Engineer: How can a nanobody suit a largely helical surface that mixes charged, polar and greasy side chains? The target is a VapC family toxin from Sphingomonas.

Target sequence: MFYLDASAAVAAIAQEVHSEAMWQWLDEHAVDPILCSGWTGTEVASALSIKVRTGAYSMEDRVVAWNNWRRLRDASLADIAVIPEHFETATRFLDRPDLGLRAGDALHIAIAESGGLRLVTFDTQMADAALQLGVPVEAL

Starting nanobody: QVQLQESGGGLVQAGGSLRLSCAASGSFSKYGMMGWYRQAPGKQREFVAISLMRGTDYAGSVKGRFTISRDNAKNTVYLQMNSLEPEDTAVYYCNVVYGVKEYWGQGTQVTVSA

The predicted pose of the binder on its target:
Amino acid sequence: MFYLDASAAVAAIAQEVHSEAMWQWLDEHAVDPILCSGWTGTEVASALSIKVRTGAYSMEDRVVAWNNWRRLRDASLADIAVIPEHFETATRFLDRPDLGLRAGDALHIAIAESGGLRLVTFDTQMADAALQLGVPVEAL
Amino acid sequence: QVQLQESGGGLVQAGGSLRLSCAASGSFSKYGMMGWYRQAPGKQREFVAISLMRGTDYAGSVKGRFTISRDNAKNTVYLQMNSLEPEDTAVYYCNVVYGVKEYWGQGTQVTVSA
């Protein structure tokens, strides 16, 4: 079973450098359970907001991209609830400065770890940290 | 650019069936989202069904009666409409979303008589 971080989610709903690889991966795993969380959704919203602020997207582009996310999530993904224990685990992961983790990345890894899920991400720093923490990472 | 051609609309009696087709032309990846919306006279355009790169979704009012499918080799999406009711009468529009680009067909009329 798989868990998507924000980089994977954004690749799935936009046309970016990783999008073709992510689309192919989704097609190849058409019957496999794929999960996201409310944190994934929040970070997708943040990424789309940044694209508008930087001029990469118009406001209308953001509406389309957000609708892409909602449809993908509702039709294709299952939800894993974010619970207080995830924040505690993420805090423990951040006790290791050598991992170079940011708080949001640590939360994704904590969620994936709690569900025994394989992390799907295009973020190489998050992927390396997850492996060092014993969380499996999907090759993309 | 993507161009969409709907077909398969028509007049049918309640309880009948129709199959709509929408062929997409131009540059288009099989990973586009393809779907159907409808607009009855005096009403807003509403969602009917969508086929994603994985999975499908339906409006509650059509679930169990309508089935969306696609043929990626032909860049074509289909809507099989069974157990049609007069409330299904509308212009049906094909919709494609690829990245953040959204494309619409010109529509095909479906009329369901009592």

Analyst: It has to cover nonpolar surface without stranding polar groups. All structures and outcomes here are computed from modelled interfaces, not measured. Numbering is sequential along each chain, with no antibody scheme.

Engineer: The binder's Leu52, in CDR2, rests against target Arg71. What does Leu52Ser do?

Analyst: Computed binding drops sharply. Serine cannot be placed reliably, so lost nonpolar contact is only a possible cause.

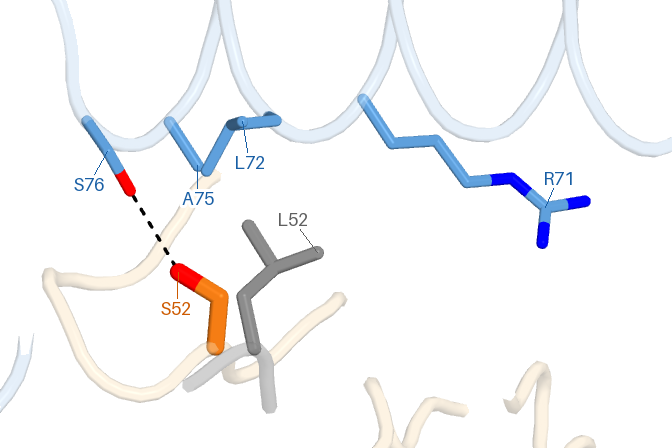
Leu52Ser, with the old side chain gray, the new one orange, and target Arg71, Leu72, Ala75 and Ser76 blue. In every panel, a dashed line is a polar contact in that particular model; some don't hold up in repeat predictions, and the text doesn't count them.

Engineer: And Leu52Val, replacing the same leucine?

Analyst: This is a better predicted binder and becomes the best design so far. Val52 and binder Asp57 meet target Ala75, though Asp57 nears the like-charged target Asp74 and binder Arg54 loses a backbone hydrogen bond. A compact nonpolar group may fit better here.

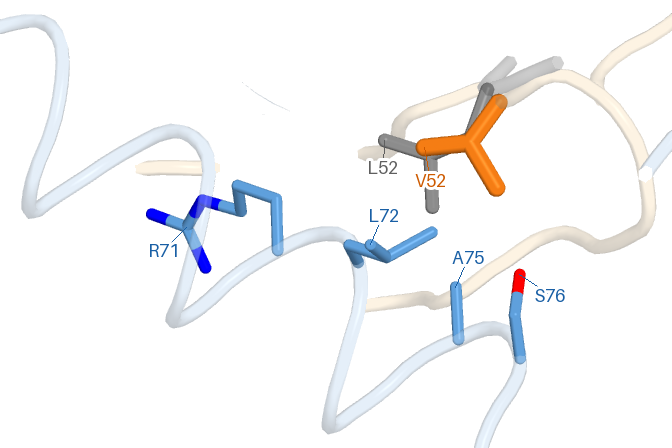
Leu52Val beside target Arg71 and Ala75.

Engineer: Tyr31 in CDR1 lies against target Trp23, Gln24 and Asp27. What about Tyr31Ser?

Analyst: The modelled interaction gets weaker. Serine only grazes Trp23, probably lacking the ring's reach across this helix.

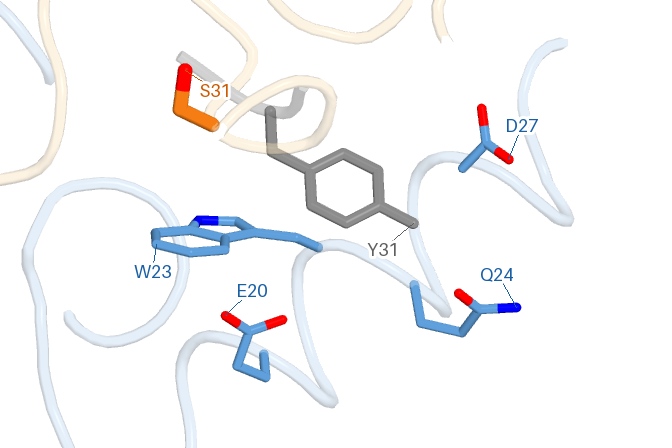
Tyr31Ser beside target Trp23, Gln24 and Asp27.

Engineer: Thr56 in CDR2 just brushes target Ala75. How does Thr56Ser fare?

Analyst: Computed binding is about level, so threonine stays. Binder Tyr98 gains a hydrogen bond to target Gln15, but serine remains equally peripheral, suggesting that threonine's methyl matters little.

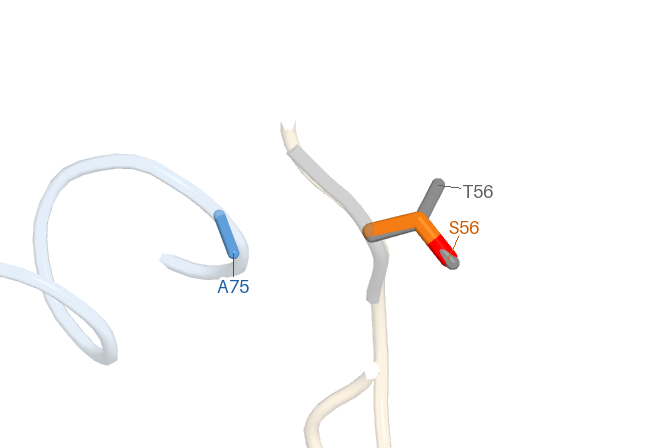
Thr56Ser beside target Ala75.

Engineer: Gly32 in CDR1 has no stable target contact, while Val100 in CDR3 touches target Tyr57, Asp61 and Ala65. What of Gly32Ala+Val100Leu?

Analyst: Computed binding goes up, and both replacements carry forward. Leucine keeps those partners and adds target Ala14, while Ala32 makes no lasting contact. The longer reach may help, but neither replacement can be credited separately.

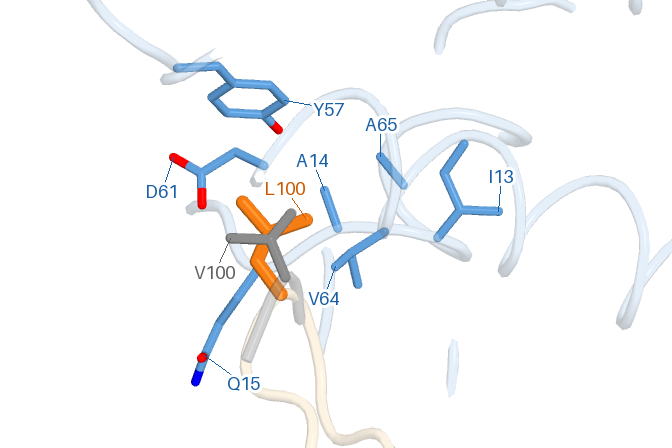
Val100Leu beside target Ala14, Tyr57, Asp61 and Ala65.

Engineer: Asp57Lys+Leu100Met changes that leucine and the CDR2 aspartate near target Asp74 and Ala75. What happens?

Analyst: The variant is a far poorer predicted binder. Lysine removes the like-charge pairing and methionine adds target Val64, while binder Met33 loses target Asn68. These contacts do not readily explain so large a fall.

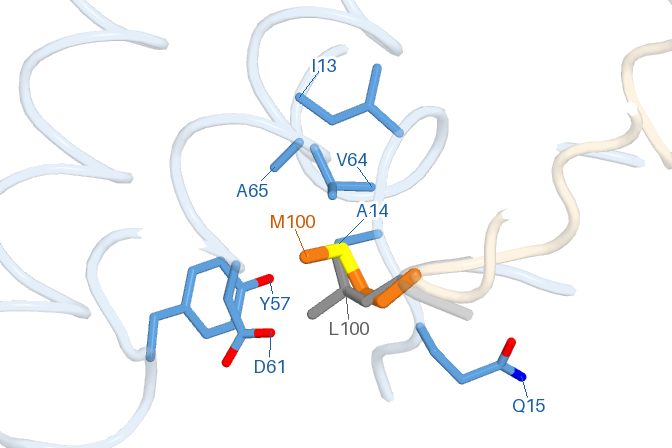
Leu100Met beside target Ala14, Tyr57 and Val64.

Engineer: Gly99 in CDR3 hydrogen-bonds through its backbone to target Asn68. What does Gly99Val do?

Analyst: It is expected to hurt. Valine keeps the bond and touches target Ala14, Gln15 and Trp23, but binder Leu100 loses Ala14, perhaps through crowding.

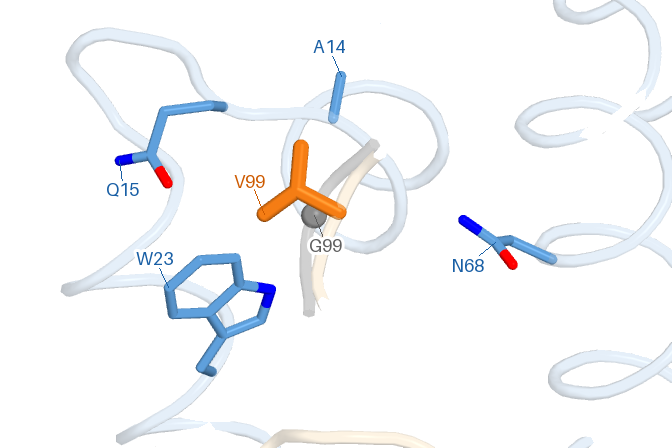
Gly99Val beside target Ala14, Gln15, Trp23 and Asn68.

Engineer: And Gly99Leu, from the same glycine?

Analyst: Computed binding goes down. Leucine reaches target Gln15 but loses the backbone bond, and binder Tyr31 loses target Gln24. The loop may need glycine's small size or flexibility.

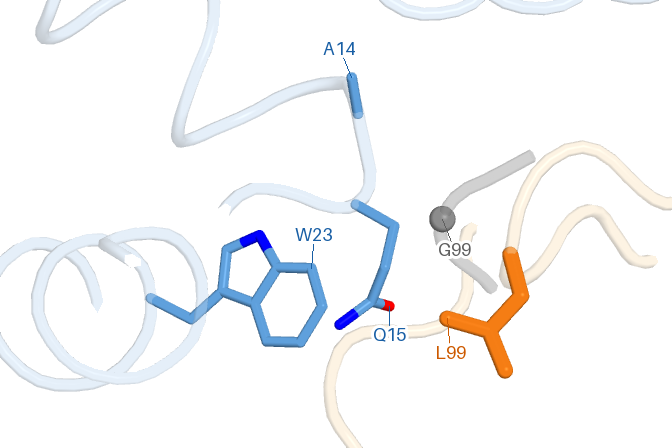
Gly99Leu beside target Ala14, Gln15 and Trp23.

Engineer: Tyr98 in CDR3 hydrogen-bonds to target Glu20 and leans on Trp23. How about Tyr98Lys?

Analyst: The prediction hardly moves, so tyrosine stays. Lysine forms a salt bridge with Glu20 and still meets Trp23, plausibly an even trade.

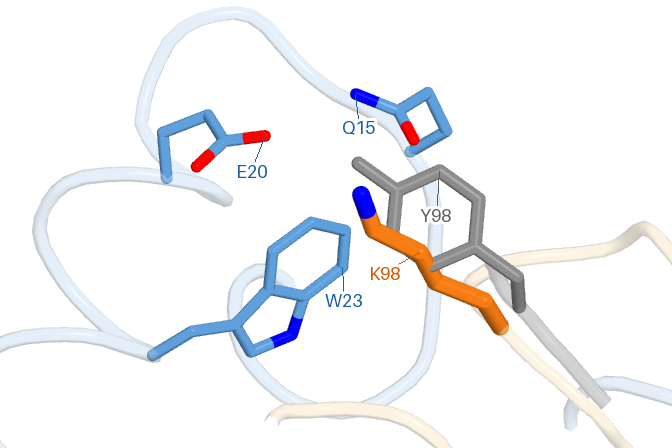
Tyr98Lys beside target Glu20 and Trp23.

Engineer: Ile50 in CDR2 contacts target Arg71, and binder Leu100 sits among target Ala14, Tyr57, Asp61 and Ala65. What of Ile50Gly+Leu100Asn?

Analyst: The modelled interaction gets much weaker. Glycine scarcely reaches Arg71, and asparagine retains only Tyr57. Lost nonpolar surface probably outweighs contacts gained elsewhere, though each replacement's share is unknown.

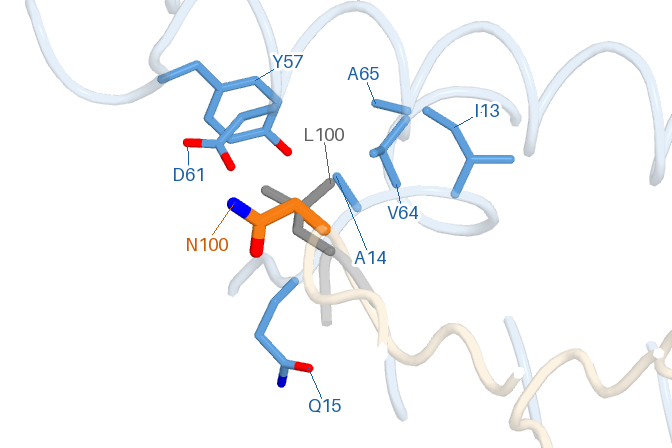
Leu100Asn beside target Ala14, Tyr57, Asp61 and Ala65.

Engineer: Back at the binder tyrosine touching target Glu20 and Trp23, what does Tyr98Leu do?

Analyst: Predicted binding is about the same, and tyrosine again stays. Leucine keeps only Trp23, suggesting that the Glu20 bond is dispensable.

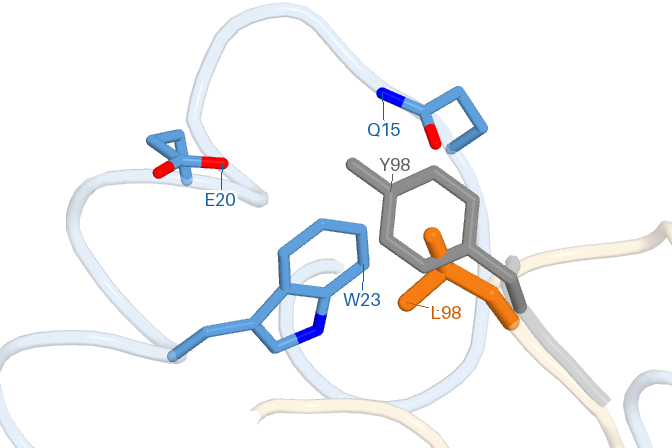
Tyr98Leu beside target Glu20 and Trp23.

Engineer: Arg54 in CDR2 touches target Leu26 and Ile34 and hydrogen-bonds to the target backbone at His29, Ala30, Asp32 and Ser76. What about Arg54Gly+Gly99Phe, which also changes the glycine bonded to target Asn68?

Analyst: Together they are expected to hurt. Gly54 merely skims Ala30. Phe99 keeps the Asn68 bond and spreads over target Ile13, Ala14, Gln15, Ser19 and Trp23, while binder Leu100 loses Ala14 and Ala65. Either replacement could be responsible.

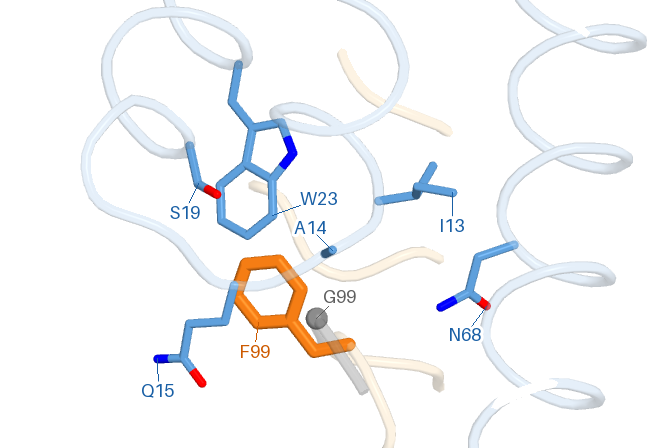
Gly99Phe beside target Ala14, Trp23 and Asn68.

Engineer: What does Gly99Trp alone do at that backbone contact?

Analyst: It gives a poorer predicted binder. Tryptophan makes the same contacts as phenylalanine, but binder Tyr31 loses target Gln24 and binder Leu100 trades target Ala14 for Val64. Bulk here seems to unsettle other contacts.

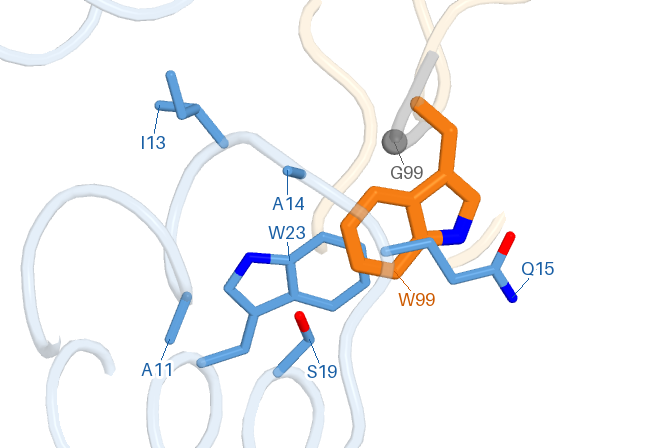
Gly99Trp beside target Ile13, Ala14 and Trp23.

Engineer: Binder Val52 touches target Ala75. How does Val52Ile compare?

Analyst: Computed binding is essentially unchanged, so valine stays. Isoleucine adds target Leu72, but both side chains are nonpolar and branch near the backbone, which may matter more.

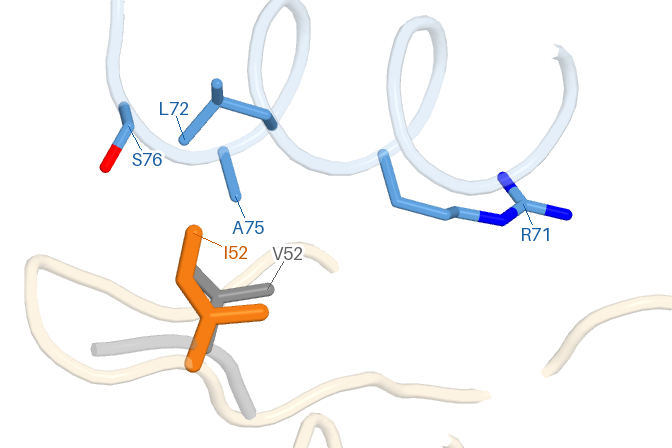
Val52Ile beside target Leu72 and Ala75.

Engineer: Gly55 in CDR2 lightly brushes target Ala75 and Ser76. What about Gly55Asn?

Analyst: The modelled interaction gets stronger, making this the best design so far. Asparagine hydrogen-bonds to target Ser76 and the Ala30 backbone, plausibly bridging a helix and a loop. Binder Arg54 also exchanges several contacts for a salt bridge and a backbone hydrogen bond with target Asp27.

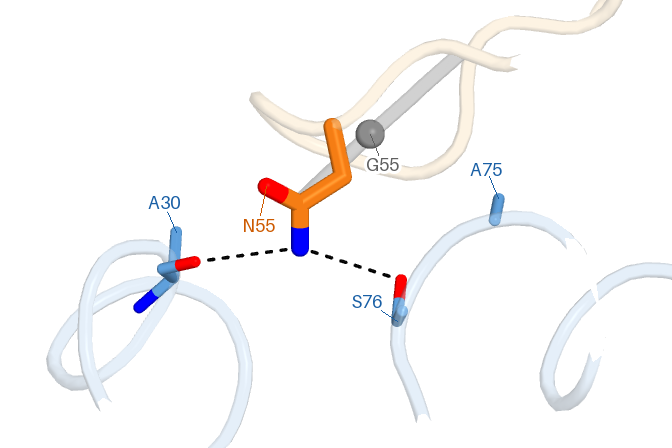
Gly55Asn beside target Ala30, Ala75 and Ser76.

Engineer: In that design, binder Val52 still meets target Ala75. What does Val52Pro do?

Analyst: Computed binding falls steeply. Proline holds no stable contact, and binder Met53 and Arg54 lose interactions with target Asp27. Its rigid ring may distort CDR2.

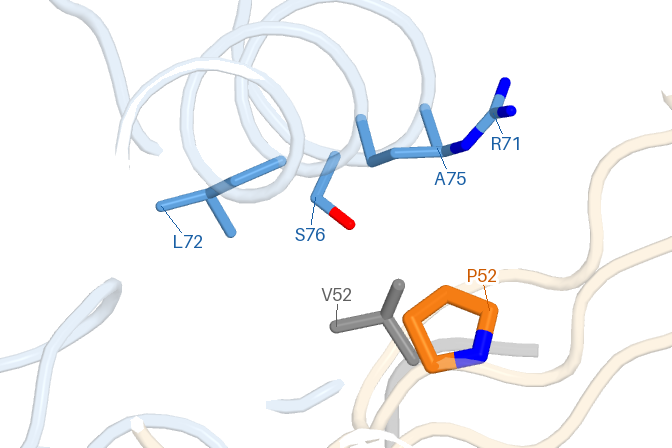
Val52Pro beside target Arg71 and Ala75.

Engineer: Binder Arg54 pairs with target Asp27 and touches Ala30. How about Arg54Trp?

Analyst: The replacement is expected to hurt. Tryptophan lies against target Leu26, Asp27 and Ala30, but arginine's polar bonds vanish, as does binder Asn55's bond to Ala30. Surface contact apparently cannot substitute for them.

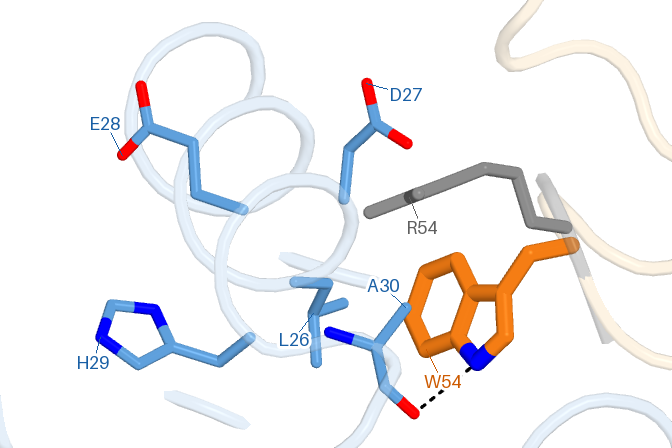
Arg54Trp beside target Leu26, Asp27 and Ala30.

Engineer: Binder Tyr31 covers target Trp23, Gln24 and Asp27, while Val97 in CDR3 grazes target Val64, Asn68 and Arg71. What of Tyr31Leu+Val97Arg?

Analyst: That variant is a much poorer predicted binder. Leucine keeps only Trp23. Arg97 brings positive charge near target Arg71, which loses its hydrogen bond to binder Asn95 and salt bridge to binder Glu102. Repulsion and reduced coverage may both contribute.

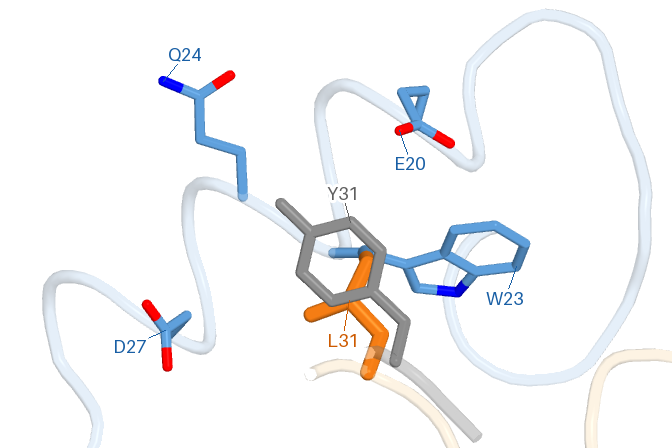
Tyr31Leu beside target Trp23, Gln24 and Asp27.

Engineer: Which design comes out best overall?

Analyst: The one carrying Gly32Ala+Leu52Val+Gly55Asn+Val100Leu. It is a far better predicted binder than the start, with a confidently modelled interface.

Its sequence: QVQLQESGGGLVQAGGSLRLSCAASGSFSKYAMMGWYRQAPGKQREFVAISVMRNTDYAGSVKGRFTISRDNAKNTVYLQMNSLEPEDTAVYYCNVVYGLKEYWGQGTQVTVSA

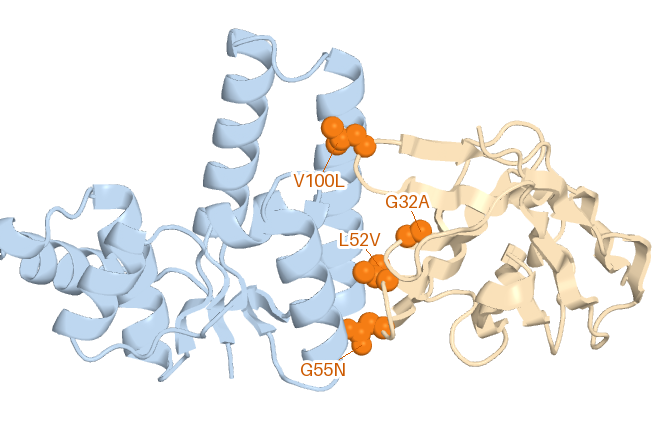
The final complex, with the target pale blue, the binder pale orange and side chains that differ from the start as orange spheres.

Engineer: What does this target want from a binder?

Analyst: The predictions favor tyrosine at binder position 31, over target Trp23, and nonpolar contact from binder Met33, Ile50, Met53 and Leu100, though none of those four is varied alone. Binder position 52 suits valine or isoleucine against target Ala75. Polar links run from binder Arg54 to target Asp27, binder Asn55 to target Ala30 and Ser76, and binder Asn95 and Glu102 to target Arg71. In CDR3, position 99 does best as glycine, while 98 accepts tyrosine, lysine or leucine, all reaching target Trp23.

In the binder, the predictions argue against serine or proline at 52, serine at 31, tryptophan at 54 and bulk at 99, even when it adds contacts. Less certainly, because the evidence comes from paired replacements, they discourage removing nonpolar surface at 50 and 100 or placing positive charge beside target Arg71.